Engineer: The target is a nucleotidyltransferase family protein from a Chloroflexota bacterium.

Target sequence: MTEDAAGVFDPIAIIRVLNEHRVRFVVIGGIAAGVQGAMWLTTDLDLVYARDRQDLTHLAAALAALDAEPIGLPSGVTVKLDERSLASGSVWTLKTRFGRLDLLDEPAPGLTYTSLAASARTIHGSATYPVASVDHLIAMNRTAGRPKDAGHLELLERVAQELRRDPPDERGD

Starting binder: SMIESLTKDFFKFLKENIEEMIEEAKEAIKKGSKEEFEKVVKKYTQIIINNTKLLIHNLEIALQEQ

Analyst: Every structure and outcome here is computed by prediction, with nothing measured in an assay.

Engineer: What happens to the binder with Leu6→Asn + Asn51→Phe + Asn58→Phe?

Analyst: It is predicted to bind far more weakly. In the parent, Leu6 on the first helix rests on target Gly37. On the second helix, Asn58 meets target Gly34, while Asn51 packs against Leu41 and hydrogen-bonds to the Thr42 backbone. Phenylalanine cannot make that bond, but the mutant has no reliable placement, and no single mutation can be blamed.

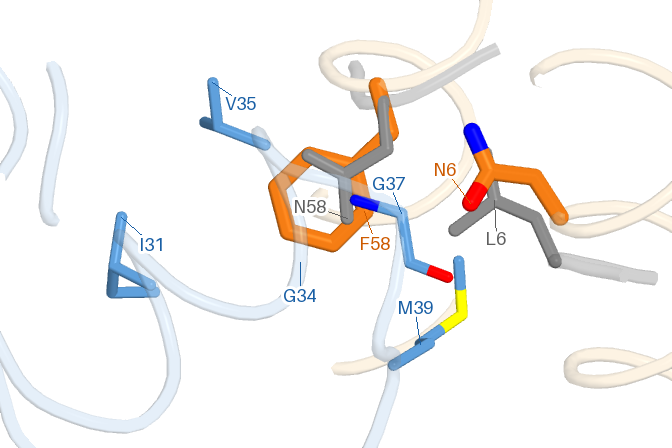
Asn58→Phe and Leu6→Asn near target Gly34, Gly37 and Met39, with old side chains gray, new ones orange and target residues blue. These views use one predicted model apiece and draw its polar contacts as dashes; the text follows the consensus of the predictions, so the two can differ.

Engineer: What about Lys43→Glu, on the second helix?

Analyst: The charge reversal is predicted to be tolerated, with no gain. Lys43 has no consistent partner, and glutamate only grazes target Ala6. Binder Gln64 picks up a hydrogen bond to the target's His124 backbone, but the parent stays.

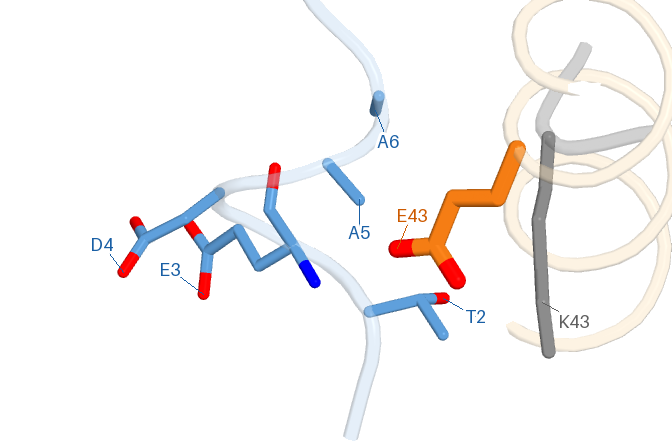
Lys43→Glu beside target Asp4, Ala5 and Ala6.

Engineer: And Leu54→Glu, further along that helix?

Analyst: The modelled interface deteriorates. Leu54 lies against target Ile31, and glutamate reaches both Ile31 and Met39. Putting a charge among these oily side chains probably costs more than is recovered by a new hydrogen bond from binder Asn58 to the target's Val35 backbone.

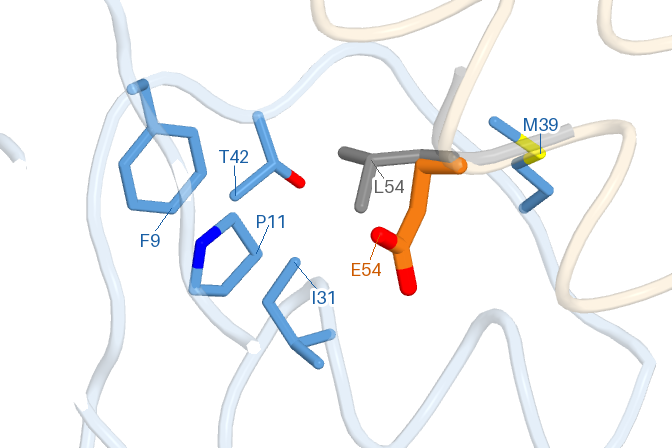
Leu54→Glu among target Phe9, Ile31 and Met39.

Engineer: How does Asp9→Leu fare on the first helix?

Analyst: It is predicted to be severely damaging. Asp9 forms a salt bridge with target Arg158, and with leucine the binder finds no convincing position. Losing a polar partner for the target here is a plausible cause.

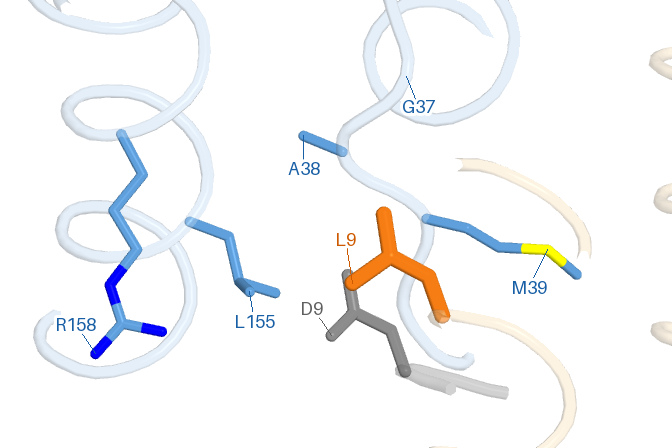
Asp9→Leu near target Met39, Leu155 and Arg158.

Engineer: What does Leu54→His do?

Analyst: This design is a much poorer predicted binder. Histidine keeps the contact with target Ile31 and adds Phe9 and Pro11, but its rigid, polar ring may suit those nonpolar neighbours badly. As with glutamate, touching more residues does not mean fitting better.

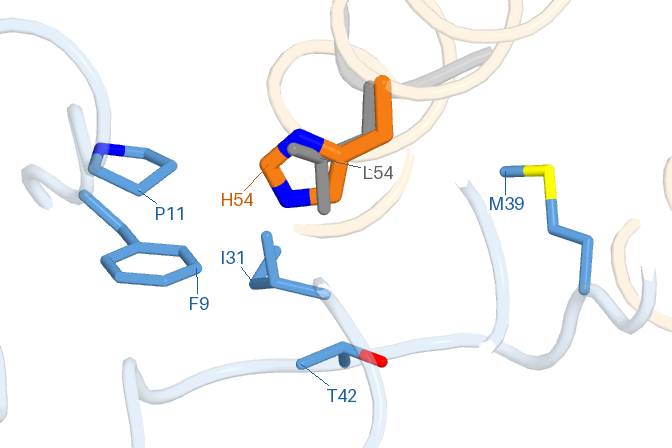
Leu54→His among target Phe9, Pro11 and Ile31.

Engineer: What comes of Asn50→Gln?

Analyst: Predicted binding is about the same, so the parent stands. Asn50, on the second helix, packs against target Phe9. The longer amide also reaches Pro11 and hydrogen-bonds to the Phe9 backbone, while binder Ile47 meets target Thr43. These additions bring no clear benefit.

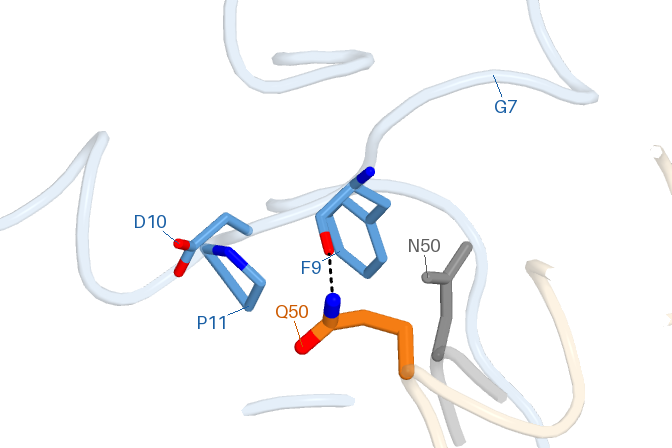
Asn50→Gln beside target Phe9 and Pro11.

Engineer: And Asn17→Leu, on the first helix?

Analyst: The modelled interface improves, and this design becomes the parent. Both side chains lie against target Leu41, so the partner is unchanged. The likely gain is chemical: a hydrocarbon matches leucine better than an amide does. Leucine also tends to favor a helix more than asparagine.

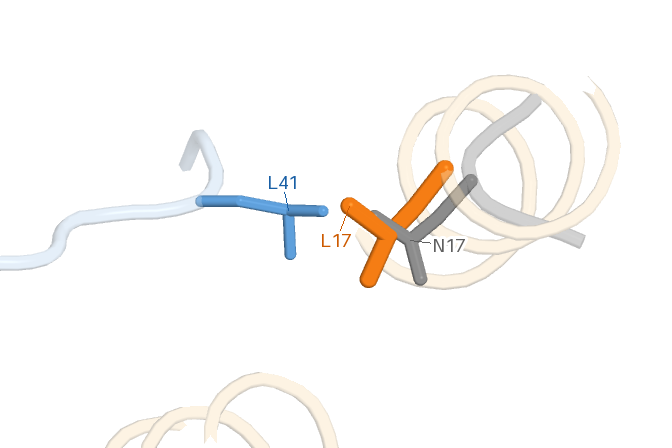
Asn17→Leu next to target Leu41.

Engineer: With Leu17 in place, what about Leu6→Tyr?

Analyst: It is expected to be a weaker binder. Leu6 simply covers target Gly37, whereas tyrosine spreads over Gly34, Gly37 and Met39 and hydrogen-bonds to the backbone of both glycines. The contacts look richer and do not explain the loss.

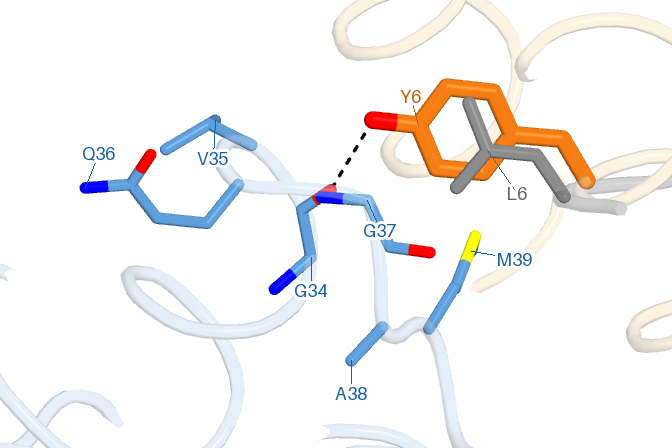
Leu6→Tyr near target Gly34, Gly37 and Met39.

Engineer: How about Asn50→Asp?

Analyst: The mutation is predicted to be tolerated, without improving on the parent. Asn50 now hydrogen-bonds to the target's Gly7 backbone. Aspartate loses that bond but stays against Phe9, and binder Ile47 gains target Thr43. The bond appears dispensable.

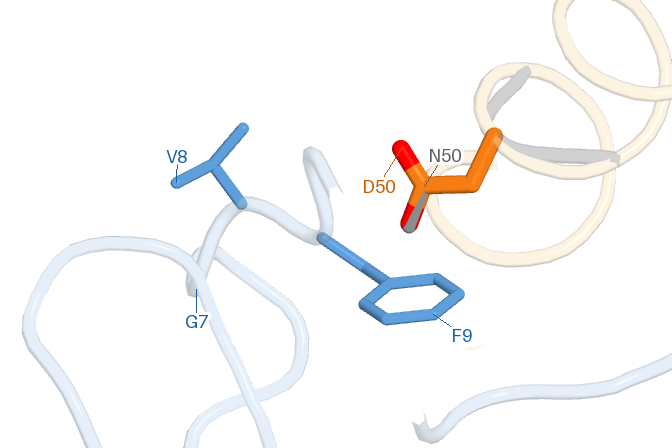
Asn50→Asp beside target Gly7 and Phe9.

Engineer: What happens a helical turn earlier, with Gln46→His?

Analyst: The modelled interface is no better or worse, and Gln46 stays. Glutamine rests on target Gly7. Histidine keeps that contact, adds Ala6 and hydrogen-bonds to its backbone. This stretch near the target's N-terminus seems to offer little reward for extra polar contacts.

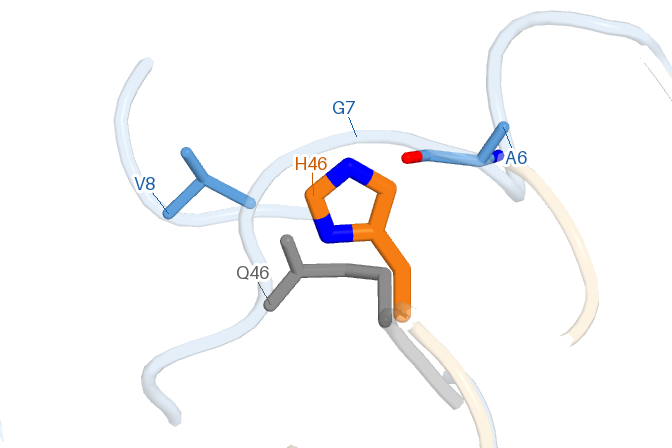
Gln46→His beside target Ala6 and Gly7.

Engineer: What about Asn51→Met + Leu54→Met + Asn58→His together?

Analyst: The combination is predicted to be highly damaging, leaving no trustworthy bound arrangement. In the parent, Asn51 and Asn58 hydrogen-bond to the backbone of target Thr42 and Val35 respectively, with Leu54 on Ile31 between them. Methionine cannot replace the amide's bond at 51, though any of these mutations could contribute.

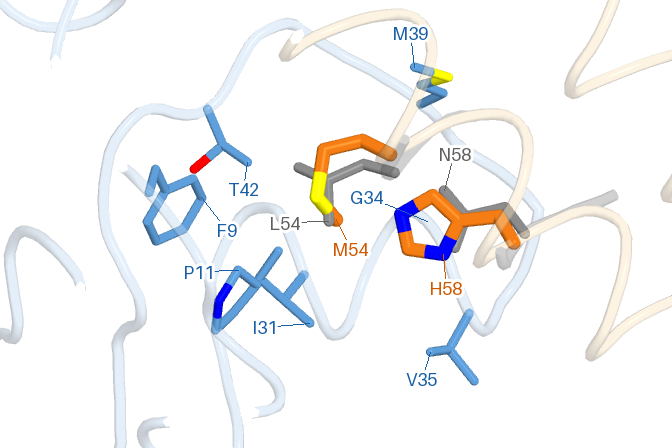
Leu54→Met and Asn58→His near target Ile31, Gly34, Val35 and Thr42.

Engineer: And Met2→Phe + Leu14→Gln + Asn58→Arg?

Analyst: This design is expected to be a far weaker binder, and its position on the target is uncertain. In the parent, Met2 covers target Gly37, Leu14 brushes Leu41, and Asn58 sits by Gly34 and Val35. Arginine would bring a long, charged side chain to a largely nonpolar patch, and glutamine might loosen the binder's own packing. The effects cannot be separated.

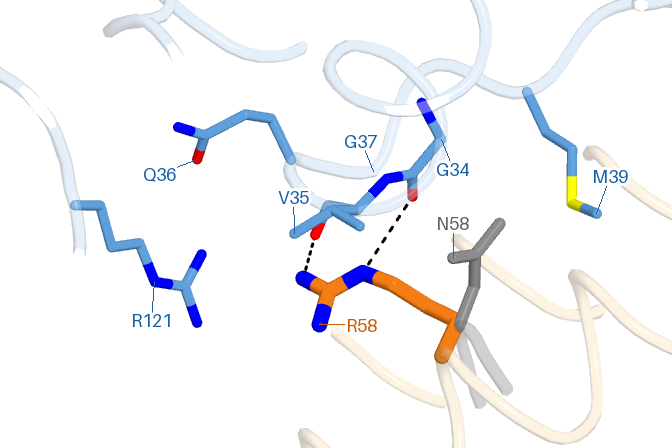
Asn58→Arg near target Gly34, Val35 and Arg121.

Engineer: How does Leu17→Ala + Lys42→Leu + Asn50→Arg compare?

Analyst: It is predicted to bind more weakly. Alanine hardly reaches target Leu41, which Leu17 packs against. Binder position 42 has no regular partner either way, and Arg50 keeps the Phe9 contact and the Gly7 backbone bond while also packing on Gly7. Reduced cover of Leu41 is a reasonable suspect, though it is not isolated.

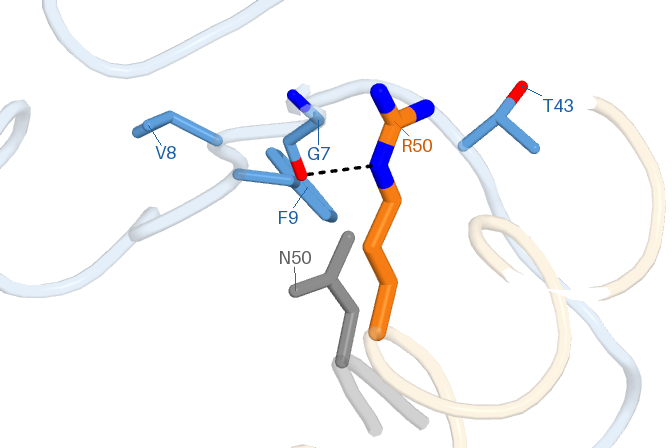
Asn50→Arg beside target Gly7 and Phe9.

Engineer: What is the result of Leu6→Val + Leu17→Gly + Leu54→Gln?

Analyst: The modelled interface deteriorates sharply. Val6 keeps target Gly37 and adds Met39, Gly17 all but loses Leu41, and Gln54 sets a polar group against Ile31 and Met39. Binder Asp9 and Phe13 gain target Leu155 and His152 respectively. The loss fits the earlier results at 17 and 54, and glycine may also destabilize the helix, but each mutation's share is unknown.

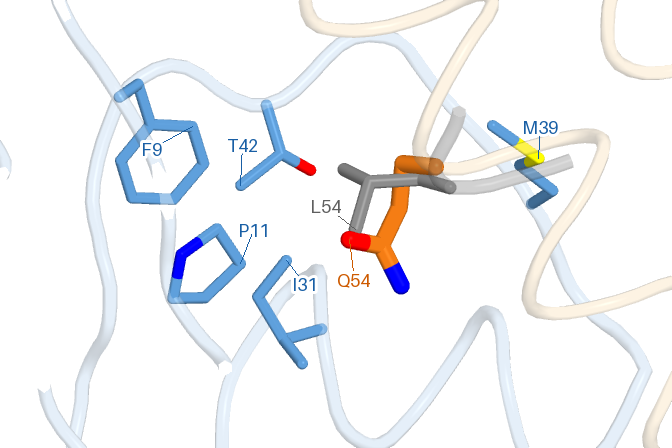
Leu54→Gln among target Phe9, Ile31 and Met39.

Engineer: What does Asn51→Gln do?

Analyst: It is predicted to be advantageous and is carried forward alongside Leu17. Glutamine preserves both the packing on target Leu41 and the bond to the Thr42 backbone, with a longer reach that may let the first helix settle differently. Binder Asp9 and Phe13 now meet target Met39, and Asp9 hydrogen-bonds to its backbone. In exchange, binder Phe10 and Leu17 lose target Leu41, and Phe13 loses Leu155.

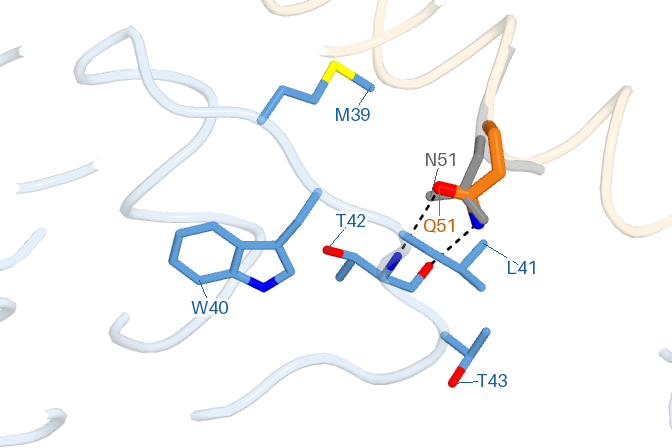
Asn51→Gln beside target Leu41 and Thr42.

Engineer: On that parent, what about Met2→Arg?

Analyst: Predicted binding is essentially unchanged, so Met2 remains. Arginine covers target Gly37 as methionine does, but brings its positive charge close to target Arg121. Near the binder's tip, solvent may soften the repulsion.

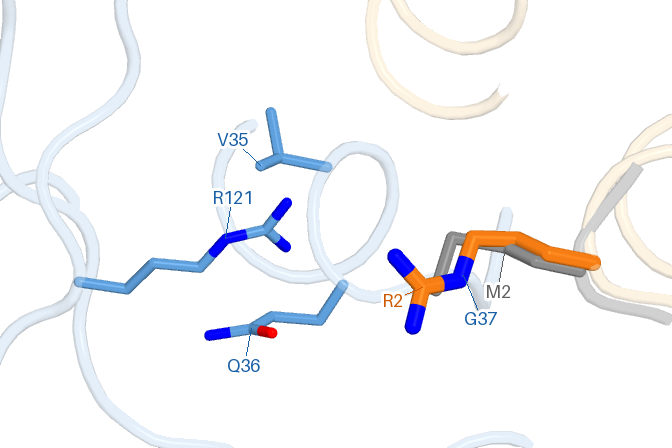
Met2→Arg near target Gly37 and Arg121.

Engineer: And Asp9→Asn?

Analyst: It is predicted to be tolerated, though it does not displace the parent. Asparagine gives up the salt bridge to target Arg158 but retains the Met39 backbone bond and the packing on Met39 and Leu155. In this parent, a small polar side chain seems to matter more than the charge.

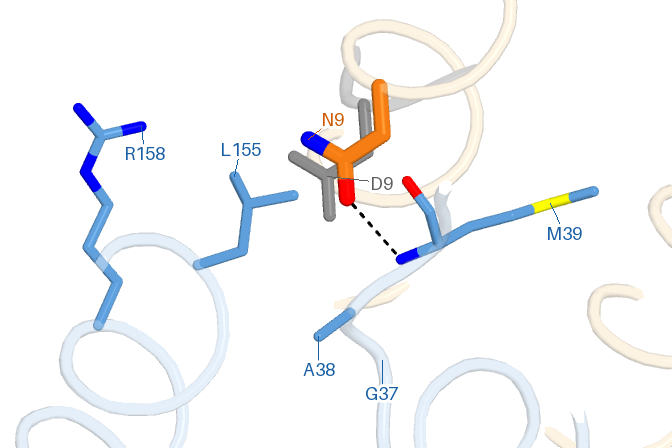
Asp9→Asn near target Met39, Leu155 and Arg158.

Engineer: How does Ser5→Asn + Phe13→Val + Asn58→Phe turn out?

Analyst: This is a better predicted binder and becomes the parent. Ser5 only skims the target, whereas Asn5 packs against Arg158 and hydrogen-bonds to Glu162. Val13 keeps target Trp40 and Leu41 but gives up Met39. Phe58 extends from Gly34 across Ile31, Val35 and Met39, a patch well suited to an aromatic ring. Binder Leu17 regains target Leu41, while Gln64 loses its His124 bond. The credit belongs to the set, especially since Phe58 also appears in an earlier, much poorer combination.

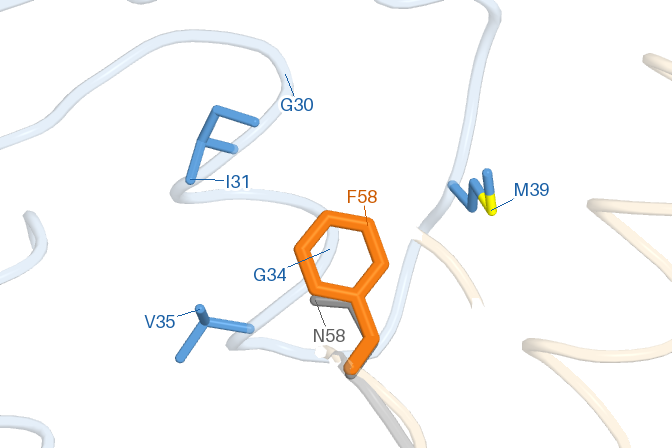
Asn58→Phe among target Ile31, Gly34, Val35 and Met39.

Engineer: What about Asp9→Trp?

Analyst: It is predicted to bind more weakly. Tryptophan still lies against target Met39 and Leu155 but loses both the backbone bond and the Arg158 salt bridge. Binder Ile61 gains target Val35, while Asn5 slips off Arg158 and Ile47 off Ala5. Together with leucine and asparagine, this suggests that position 9 needs compact, polar chemistry.

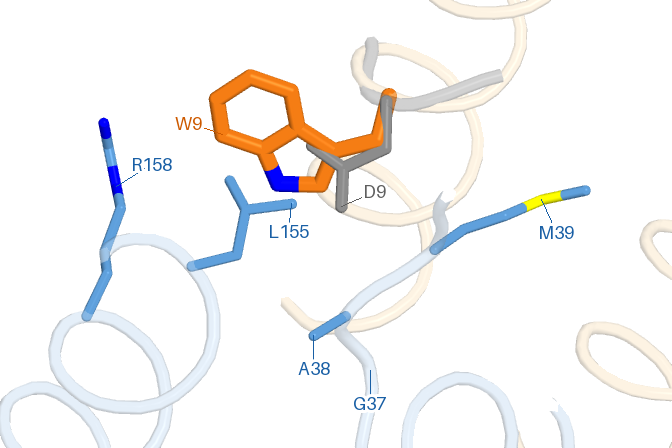
Asp9→Trp near target Met39, Leu155 and Arg158.

Engineer: Which design is best overall?

Analyst: The one carrying Ser5→Asn + Phe13→Val + Asn17→Leu + Asn51→Gln + Asn58→Phe. It is predicted to bind far more tightly than the starting binder, with a confidently modelled interface.

Final binder: SMIENLTKDFFKVLKELIEEMIEEAKEAIKKGSKEEFEKVVKKYTQIIINQTKLLIHFLEIALQEQ

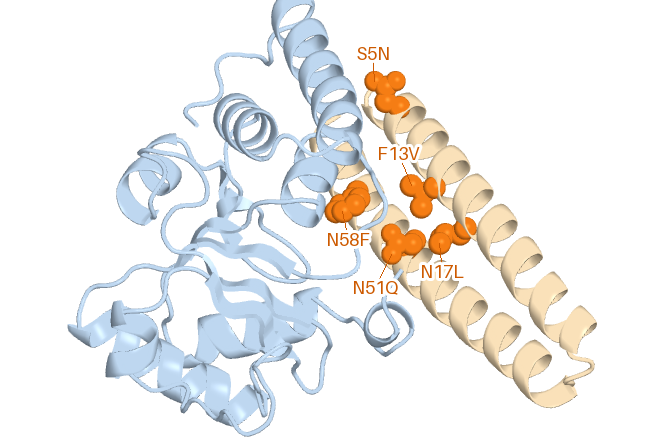
The final complex, with the target pale blue, the binder pale orange and side chains that differ from the start as orange spheres.

Engineer: So what does this target want from a binder?

Analyst: The predictions favor nonpolar cover for its hydrophobic surface. Binder Leu54 sits among target Phe9, Pro11, Ile31 and Thr42, Leu17 meets Leu41, and Leu6 rests on Gly37. Phe58 over Ile31, Val35 and Met39, and Val13 on Trp40 and Leu41, are favored as part of a combination with Asn5.

They also favor well-placed polar groups: glutamine at binder position 51 for the target's Thr42 backbone, and aspartate or asparagine at 9 for the Met39 backbone. Binder His57 hydrogen-bonds to target Tyr129 and Glu65 pairs with Arg121, though neither is varied here. Binder positions 2, 43, 46 and 50 accept the single mutations tried, without gain.

The predictions argue against polar or charged side chains at 54, hydrophobic ones at 9, tyrosine at 6 and, less certainly, very small residues at 17. Extra contacts alone are a poor guide, since several designs gain them and still bind no more tightly in the predictions.